Student: An arginine sits on an exposed strand of the Paenibacillus tail terminator, between a leucine and an aspartate. What does the sheet around it want from an antibody Fv?

The target is: MALISEIEAIEAFIRAKYPQASYEKQTVPEQPTPGLFVVRFLRDGRTLETGMHYRIDRDYQIIHFARYPEETMPVMSELSAAIYAEGGLPDVHMRFEGFGFAQPVLTENKIYATVGVLQTTVREMKPQRQYDKINHIHPRYV

The starting Fv is: VH: EVQLQQSGPELVKPGASVKMSCKASGYTFTDNDFHWVKQKPGQGLEWIGYIDIVLGITKYNEKFKGKATLTSDKSSSTAYMELSSLTSEDSAVYYCARLLLGNYWGQGTLVTVSA VL: DIVMTQSPATLSVTPGDRVSLSCRASQSVRRRLHWYRQKSHESPRLLIKYAAELESGIPSRFSGSGSGSDFTLSINSVEPEDVGVYYCQNSGPFTLTFGSGTKLEIK

This is the structural model for those sequences.
């Protein structure tokens, strides 16, 4: 399963730029604090491209909280630039396909949130057995 | 199972406003987006905008900015759309839908603008 | 802005026919293209997501293909219950665009 590894890779990418921020996965805390990032899986689709590969398209939500809109808008704008510059996360075979974010909104907790959606794609390769080139039936552990 | 129940049909006069609702039940609070879609009689589907009912974040199709206003009530899991300055061009069925995590559509709200 | 053009506008068929519906995007949408069917007096229903993944509960006679800007919905053997209007839809990070629609009729 690659989903949790993908969330962790996206989080690590953000953390490399904002190492002093706090991070949560999937669940928005009831009392979010300023400077929090939340990375959420939203949806996916899986397509068999060949007999050996799956293509997996996934959408993630990236939420950033701050006391003021002028603190979160620049963060998300800078993150957007970094996403398009990086293009993907090779360690998890992920490509970034698009990113957009909305204007900050004042939450019921009296802090601002800016929400972005990151669109990704990943290919997963199926394992395959090797056979002897002479067309003999090969014992399984050779 | 998620269900989206929309408010009933509206007959309104030009220049007025109308506010319709879309209530979710059978519940997944972690997926809180609602999309609104317009369909004029005999015509195609047109995306109006989106609201996240937990955070109150909205995004509009530019065509509908100033026409549609999306709001929500988190405690009742209800999204609202208000259409202002109605004209005959606003006569349509309006759907709410959850389009990011599944295939859930409300039954539609018919708005008829007639003098 | 992305424009989604579907062809033909109307397709009249006999039950059992194999049919193909086309959707063309004005720019690449990669594989973020989804297909819906709307029967008369009903809400739209998702058939296929991400160009080719069949939604749960949809008959296997439906299939999708394509990527980039050219997409096809295929029905292997049309049944009378398949009448309706078919829409393609692109999903951007926050925005959605529906295609112009293809009406499928039985002769």
């Amino acid at each position: 399963m690659a989903l949790i590894s993908e969330i962790e890779a996206i989080e690590a990418f953000i953390r490399a730029k904002y190492p002093q921020a706090s991070y949560e996965k999937q669940t928005v805390p009831e009392q979010p604090t300023p400077g929090l990032f939340v990375v959420r899986f939203l949806r996916d689709g899986r397509t068999l491209e060949t007999g050996m590969h799956y293509r997996i398209d996934r959408d993630y939500q990236i939420i950033h909280f701050a006391r003021y809109p002028e603190e979160t808008m620049p963060v998300m704008s800078e993150l957007s630039a970094a996403i398009y510059a990086e293009g993907g996360l090779p360690d998890v075979h992920m490509r970034f396909e698009g990113f957009g974010f909305a204007q900050p909104v004042l939450t019921e907790n009296k802090i601002y949130a800016t929400v972005g959606v990151l669109q990704t794609t990943v290919r997963e390769m199926k394992p395959q057995r090797q056979y002897d080139k002479i067309n003999h039936i090969h014992p399984r552990y050779v | 199972e998620v269900q989206l129940q929309q408010s009933g049909p509206e007959l309104v006069k030009p220049g007025a406003s109308v506010k319709m609702s879309c209530k979710a039940s059978g519940y997944t609070f972690t997926d809180n987006d609602f999309h609104w879609v317009k369909q004029k009689p005999g015509q195609g589907l047109e995306w109006i905008g989106y609201i996240d009912i937990v955070l109150g974040i909205t995004k509009y199709n530019e065509k509908f900015k100033g026409k549609a206003t999306l709001t929500s009530d988190k405690s009742s899991s209800t999204a609202y759309m208000e259409l202002s300055s109605l004209t005959s061009e606003d006569s349509a069925v309006y759907y709410c839908a959850r389009l990011l995590l599944g295939n859930y559509w409300g039954q539609g709200t018919l708005v008829t603008v007639s003098a | 802005d992305i424009v989604m053009t579907q062809s033909p506008a109307t397709l009249s068929v006999t039950p059992g026919d194999r049919v193909s519906l086309s959707c063309r995007a004005s720019q690449s949408v990669r594989r973020r293209l989804h297909w819906y069917r709307q029967k008369s007096h009903e809400s739209p229903r998702l058939l296929i997501k991400y160009a080719a993944e069949l939604e749960s509960g949809i008959p296997s006679r439906f299939s999708g293909s394509g990527s980039g800007s050219d997409f096809t919905l295929s029905i292997n053997s049309v049944e009378p219950e398949d009448v309706g209007v078919y829409y393609c839809q692109n999903s951007g990070p926050f925005t959605l665009t529906f295609g112009s629609g293809t009406k499928l009729e039985i002769k």

Tutor: All the structures and binding effects here are predictions, not measurements, and may be mistaken. That arginine is Arg43. Numbering runs sequentially along each chain, without an antibody scheme. Binder residues carry VH or VL, and all others belong to the target. Each variant is compared with the parent, the best design so far.

Student: What happens with VH D31N, VH L100F and VL R32M together?

Tutor: VH Asp31 grazes Arg40, and VH Leu100 lies against Arg43, hydrogen-bonding to it through the backbone. VL Arg32 forms salt bridges with Asp59 and Glu97 and also contacts Gln119 and Thr120. The variant comes out far behind in the prediction, with no reliable docking arrangement. Losing those salt bridges is a plausible cause, but the mutations aren't separated.

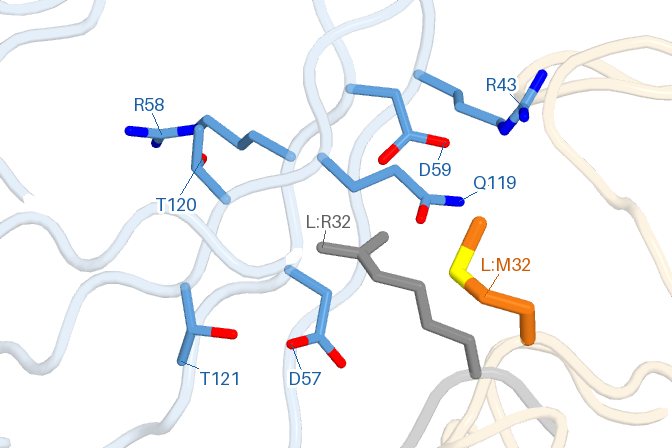
VL R32M near target Asp57, Asp59 and Gln119, with the old side chain gray, the new one orange and target residues blue. In every panel, a dashed line is a polar contact in that particular model; the text follows the consensus of the predictions, so the two can differ.

Student: And VL E53V?

Tutor: VL Glu53 touches Gly45 and hydrogen-bonds to the backbone of Arg46. The mutation is predicted to be harmless, without improving on the parent. Valine rests against both residues, so that hydrogen bond seems dispensable.

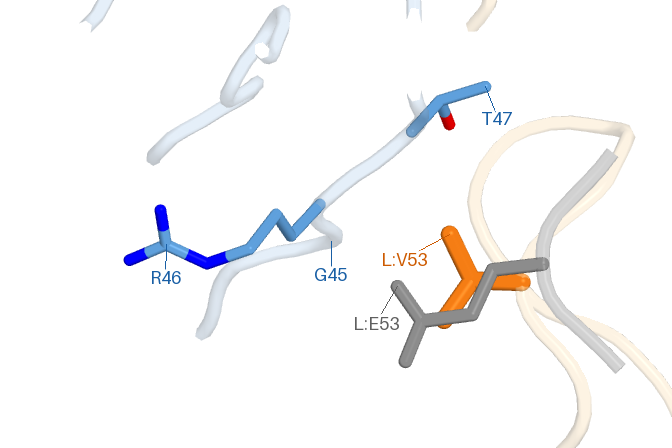
VL E53V beside target Gly45, Arg46 and Thr47.

Student: What about VL Y50R with VL G92H?

Tutor: VL Tyr50 hydrogen-bonds to Arg43 and covers Asp44, Gly45 and Asp57, while the VL Gly92 backbone bonds to Gln119. This pair is predicted to impair binding severely, and no dependable pose emerges. Arg43 might repel the new arginine, or histidine might not fit where glycine does.

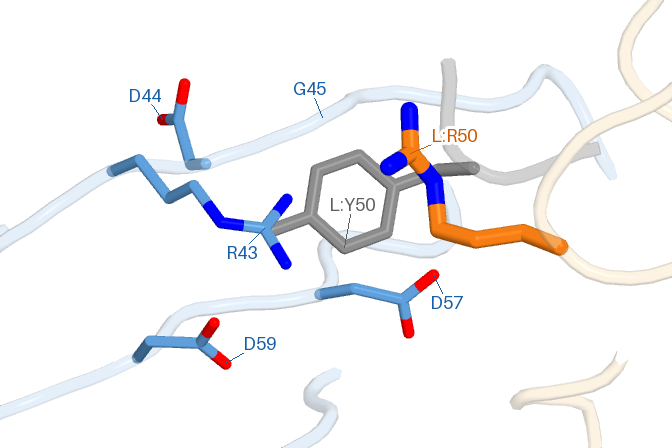
VL Y50R near target Arg43, Asp44 and Asp57.

Student: How does VL R31S fare?

Tutor: VL Arg31 hydrogen-bonds to Thr47 and lies against Arg55, another positive charge. The variant comes out level in the prediction, so the parent stays. Serine hydrogen-bonds to Arg55, and relief from repulsion may offset the lost Thr47 contact.

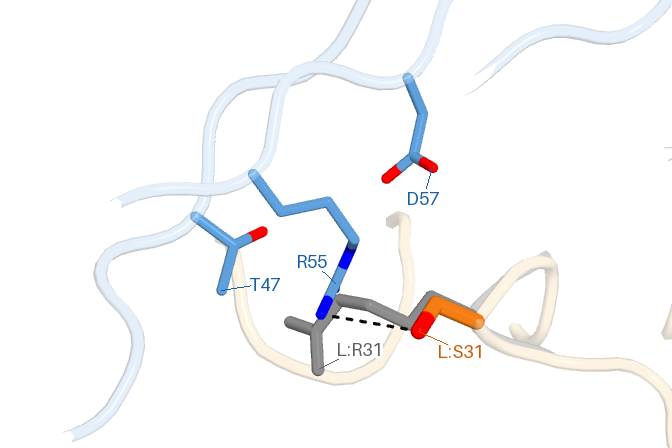
VL R31S with target Thr47, Arg55 and Asp57.

Student: Suppose VH L101Y comes with VL R32H?

Tutor: VH Leu101 touches Leu42 and Arg43, and VL Arg32 pairs with Asp59 and Glu97. The variant underperforms badly in silico. Tyrosine meets Phe41 instead, while histidine keeps Gln119 and hydrogen-bonds to Asp59 but makes neither salt bridge. A shorter, mostly neutral side chain probably serves this acidic patch poorly, though the tyrosine could share the blame.

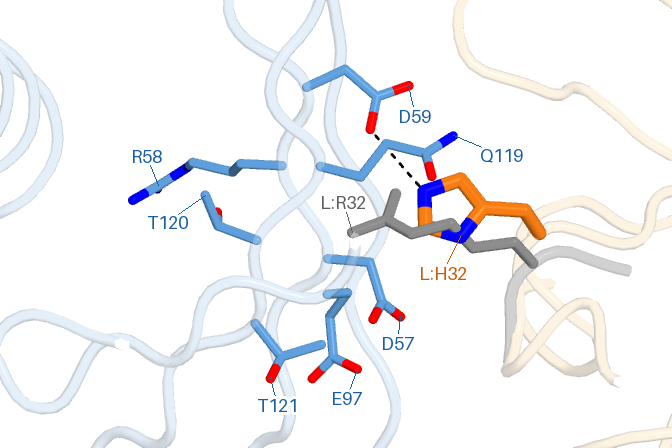
VL R32H among target Asp59, Glu97 and Gln119.

Student: What does VL S91W do?

Tutor: VL Ser91 hydrogen-bonds through its backbone to Gln119. Predicted binding is essentially unchanged, and the mutation isn't kept. Tryptophan leans on Arg43, but the Gln119 bond goes, and VH Leu99 and VH Leu101 lose their Arg43 contacts. It looks like an even trade.

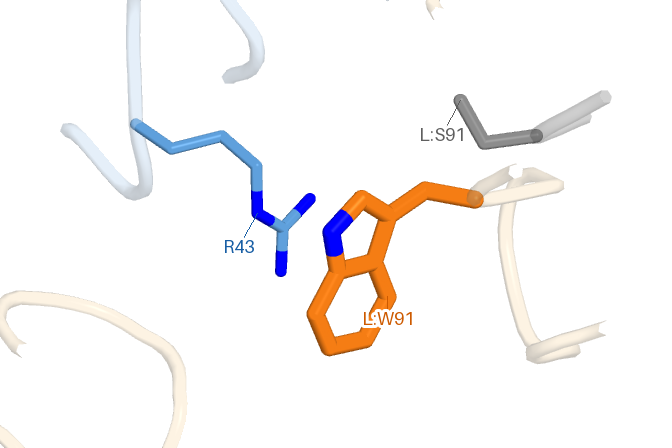
VL S91W next to target Arg43.

Student: And VH I57S plus VH L100D?

Tutor: VH Ile57 sits against Val105 and Val115, and VH Leu100 against Arg43. This variant comes out ahead in the prediction and becomes the parent. Serine retains Val115, while aspartate only brushes Leu42 and Arg43. Elsewhere, VH Asp52 gains a hydrogen bond to Gln61 and VH Leu101 reaches Phe41. A negative charge near Arg43 may help, but neither mutation can be credited alone.

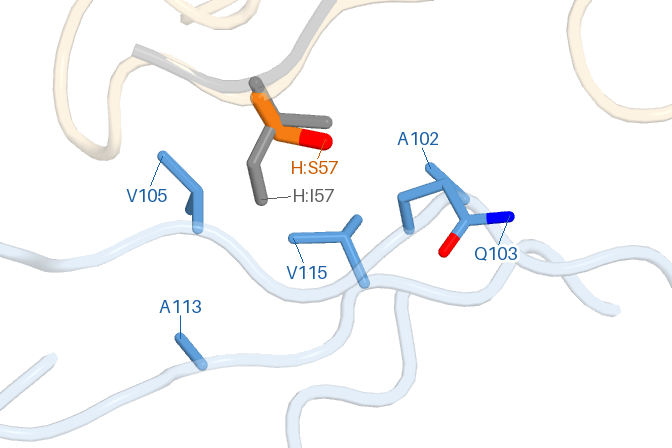
VH I57S near target Val105, Ala113 and Val115.

Student: On that parent, what about VL S91F?

Tutor: Here VL Ser91 hydrogen-bonds to both Arg43 and Gln119. The variant ties in silico and is set aside. Phenylalanine lies against Arg43, perhaps making up for the lost bonds with surface contact.

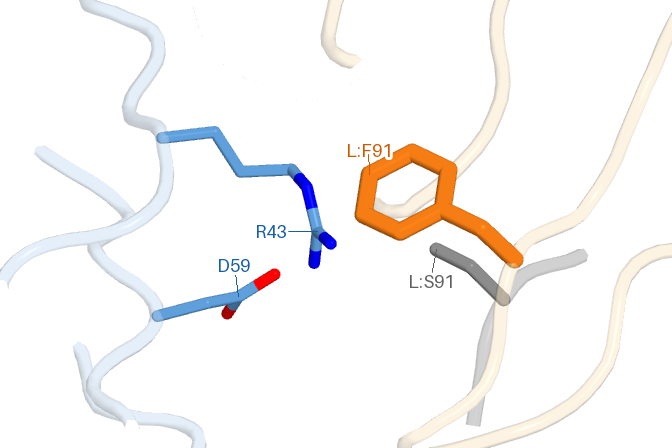
VL S91F beside target Arg43 and Asp59.

Student: How about VL F94M?

Tutor: VL Phe94 spans two strands, covering Gly100 to Ala102 and Val115 to Val117. The mutation is predicted to improve binding and is carried forward. Methionine covers the same patch except for Val115, and neighboring VL Pro93 shifts its contact from Gly100 to Gly98. A flexible hydrophobic chain may settle more easily here in this parent, though the contacts don't clearly explain the gain.

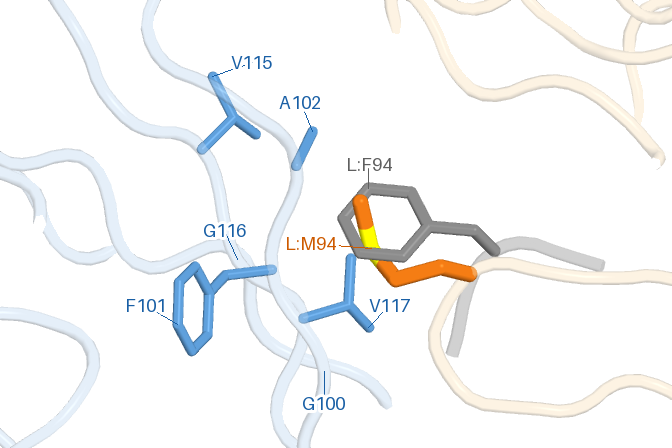
VL F94M over target Gly100, Phe101, Ala102 and Val117.

Student: Does VH V54A change anything?

Tutor: VH Val54 has no lasting target contact in this parent. The mutation is predicted to be neutral and isn't adopted. Alanine makes no stable contact either, which probably explains it.

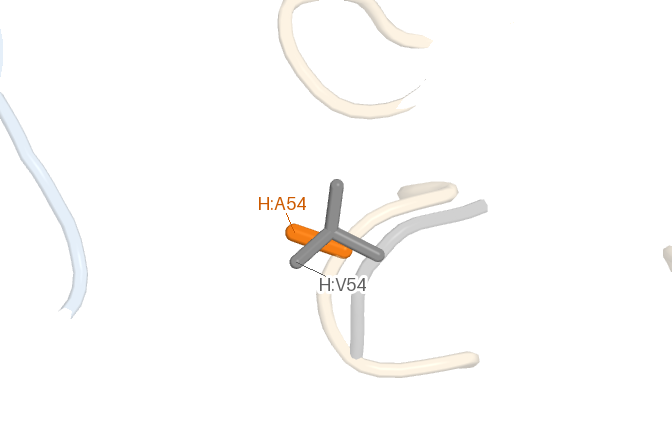
VH V54A, with no target residue close enough to draw.

Student: And VL R30L?

Tutor: VL Arg30 rests against Glu97, without a salt bridge in this parent. The prediction puts the variant level, so the parent stands. Leucine also touches Glu97, suggesting that a positive charge is optional here.

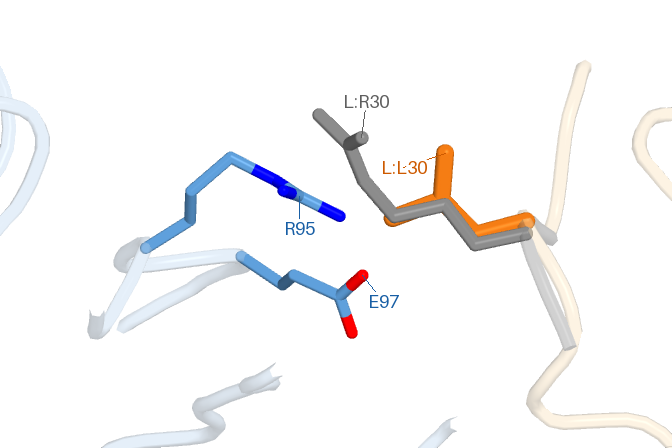
VL R30L near target Arg95 and Glu97.

Student: What comes of VH S57I, VL S91Q and VL M94F?

Tutor: VH Ser57 touches Val115, VL Ser91 bonds to Gln119, and VL Met94 covers the patch around Gly100 and Val117. The combination is predicted to be harmful and is dropped. Isoleucine adds Val105, glutamine adds Arg43 and phenylalanine adds Val115. However, VL Gly92 loses its Gln119 bond, and VL Pro93 leaves Gly98 and Phe99. Those losses along the loop may outweigh the gains.

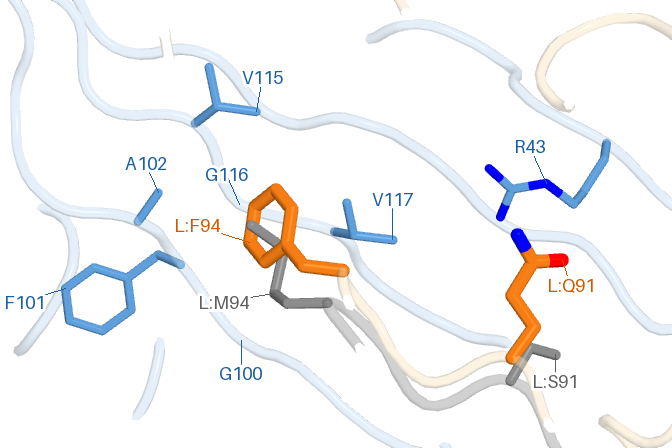
VL M94F and VL S91Q with target Arg43, Phe101 and Val117.

Student: What if VL S91Q and VL M94F come with VL P93K?

Tutor: VL Ser91 and VL Met94 start as just described, and VL Pro93 touches Gly98, Phe99, Val117 and Gln119. This variant outperforms the parent in silico and replaces it. Glutamine meets Arg43, phenylalanine regains Val115, and lysine keeps proline's partners while adding Gly100. The lysine forms no salt bridge, so its long hydrocarbon stem or freer backbone may be what counts. Relative to the previous variant, though, this one also retains VH Ser57, so the lysine's effect isn't isolated.

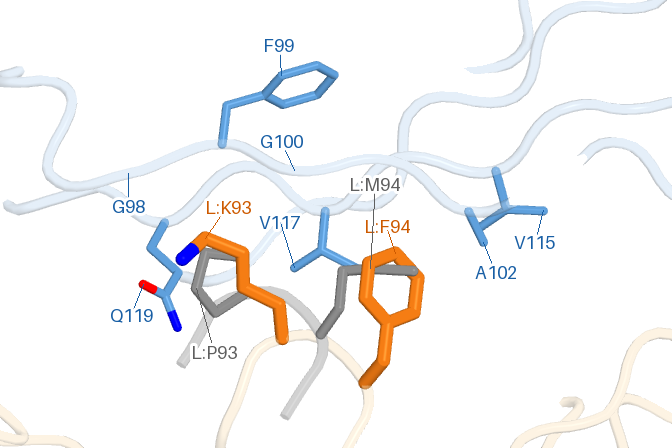
VL M94F and VL P93K over target Gly98, Phe99, Gly100 and Val117.

Student: How do VH I53V, VH T58A and VH L101Q do?

Tutor: VH Ile53 and VH Thr58 have no persistent target contacts, while VH Leu101 touches Phe41. Together the mutations are predicted to be harmless, but aren't kept. Glutamine stays on Phe41 and adds hydrogen bonds to the backbones of Phe41 and Leu42. These may only repay the cost of taking polar groups out of water.

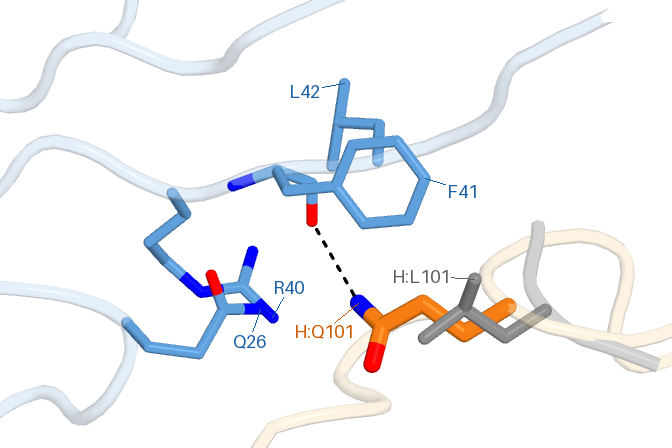
VH L101Q beside target Arg40, Phe41 and Leu42.

Student: And VH F34Y with VH T58A?

Tutor: Neither VH Phe34 nor VH Thr58 steadily engages the target. The variant matches the parent in silico and doesn't displace it. The replacements make no steady contact either. The salt bridge from VH Lys74 to Glu108 disappears, hinting that it contributes little.

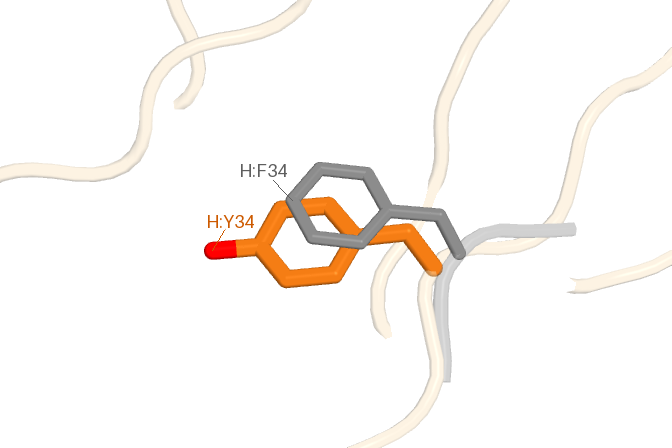
VH F34Y, with no target residue within drawing range.

Student: What about VL L96V?

Tutor: VL Leu96 has no regular partner on the target. Predicted binding hardly moves, and the parent remains. Valine finds no partner either, so the interface probably doesn't feel the trimming.

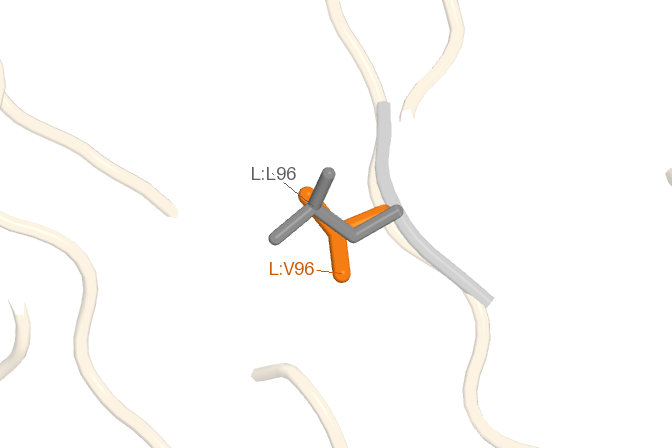
VL L96V, with no target residue near enough to show.

Student: What happens with VH N32Y, VL R30E and VL F94M?

Tutor: VH Asn32 skims Arg40, VL Arg30 now forms a salt bridge with Glu97, and VL Phe94 spans its two strands. The variant falls far behind in the prediction. Tyrosine finds no stable contact, and VH Thr30 loses its bond to Arg40. Glutamate pairs with Arg95 but sits close to Glu97, which may repel it. Methionine loses Gly100 and Gly116. Since VL F94M alone is favorable in an earlier parent, its companions or its changed surroundings are likelier causes than methionine itself.

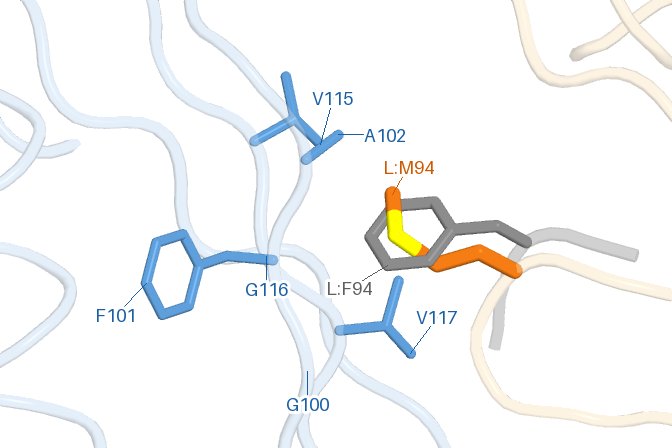
VL F94M against target Phe101, Ala102, Val115 and Val117.

Student: Which design is best overall?

Tutor: The one carrying VH I57S, VH L100D, VL S91Q and VL P93K. It comes out far ahead of the start in the prediction, with a confidently modelled interface.

Its sequence is: VH: EVQLQQSGPELVKPGASVKMSCKASGYTFTDNDFHWVKQKPGQGLEWIGYIDIVLGSTKYNEKFKGKATLTSDKSSSTAYMELSSLTSEDSAVYYCARLDLGNYWGQGTLVTVSA VL: DIVMTQSPATLSVTPGDRVSLSCRASQSVRRRLHWYRQKSHESPRLLIKYAAELESGIPSRFSGSGSGSDFTLSINSVEPEDVGVYYCQNQGKFTLTFGSGTKLEIK

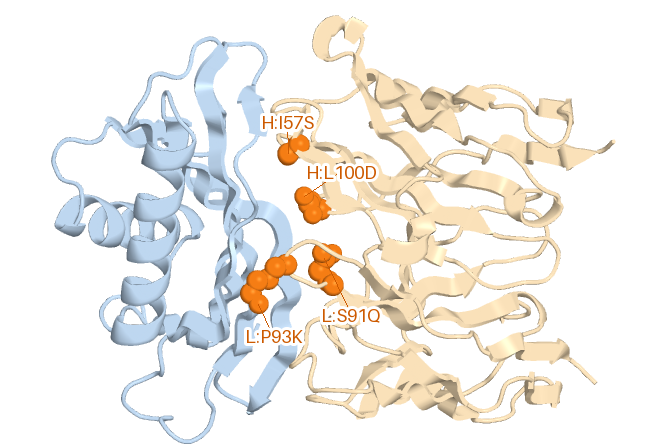
The whole final complex, with the target pale blue, the binder pale orange and side chains that differ from the start as orange spheres.

Student: So what does this target want from a binder?

Tutor: The predictions favor matching its local charges. In the best design, VL Arg32 forms salt bridges with Asp57, Asp59 and Glu97. VH Asp100 pairs with Arg43, which VL Tyr50 and VL Gln91 also flank.

They also favor nonpolar cover for the glycine-rich strands: phenylalanine or methionine at VL 94, depending on context, with the long chain of VL Lys93 alongside. VH Leu55 covers Ile63 and Phe65, VH Leu101 meets Phe41, and a small serine suffices at VH 57. VL 31, 53 and 91 tolerate the single substitutions tried, and VL 30 accepts leucine.

The changes to be wary of are removing VL Arg32, putting arginine at VL 50 together with histidine at VL 92, and placing an acid at VL 30 beside Glu97. Each warning rests on variants with several mutations, so the individual culprits remain inferred.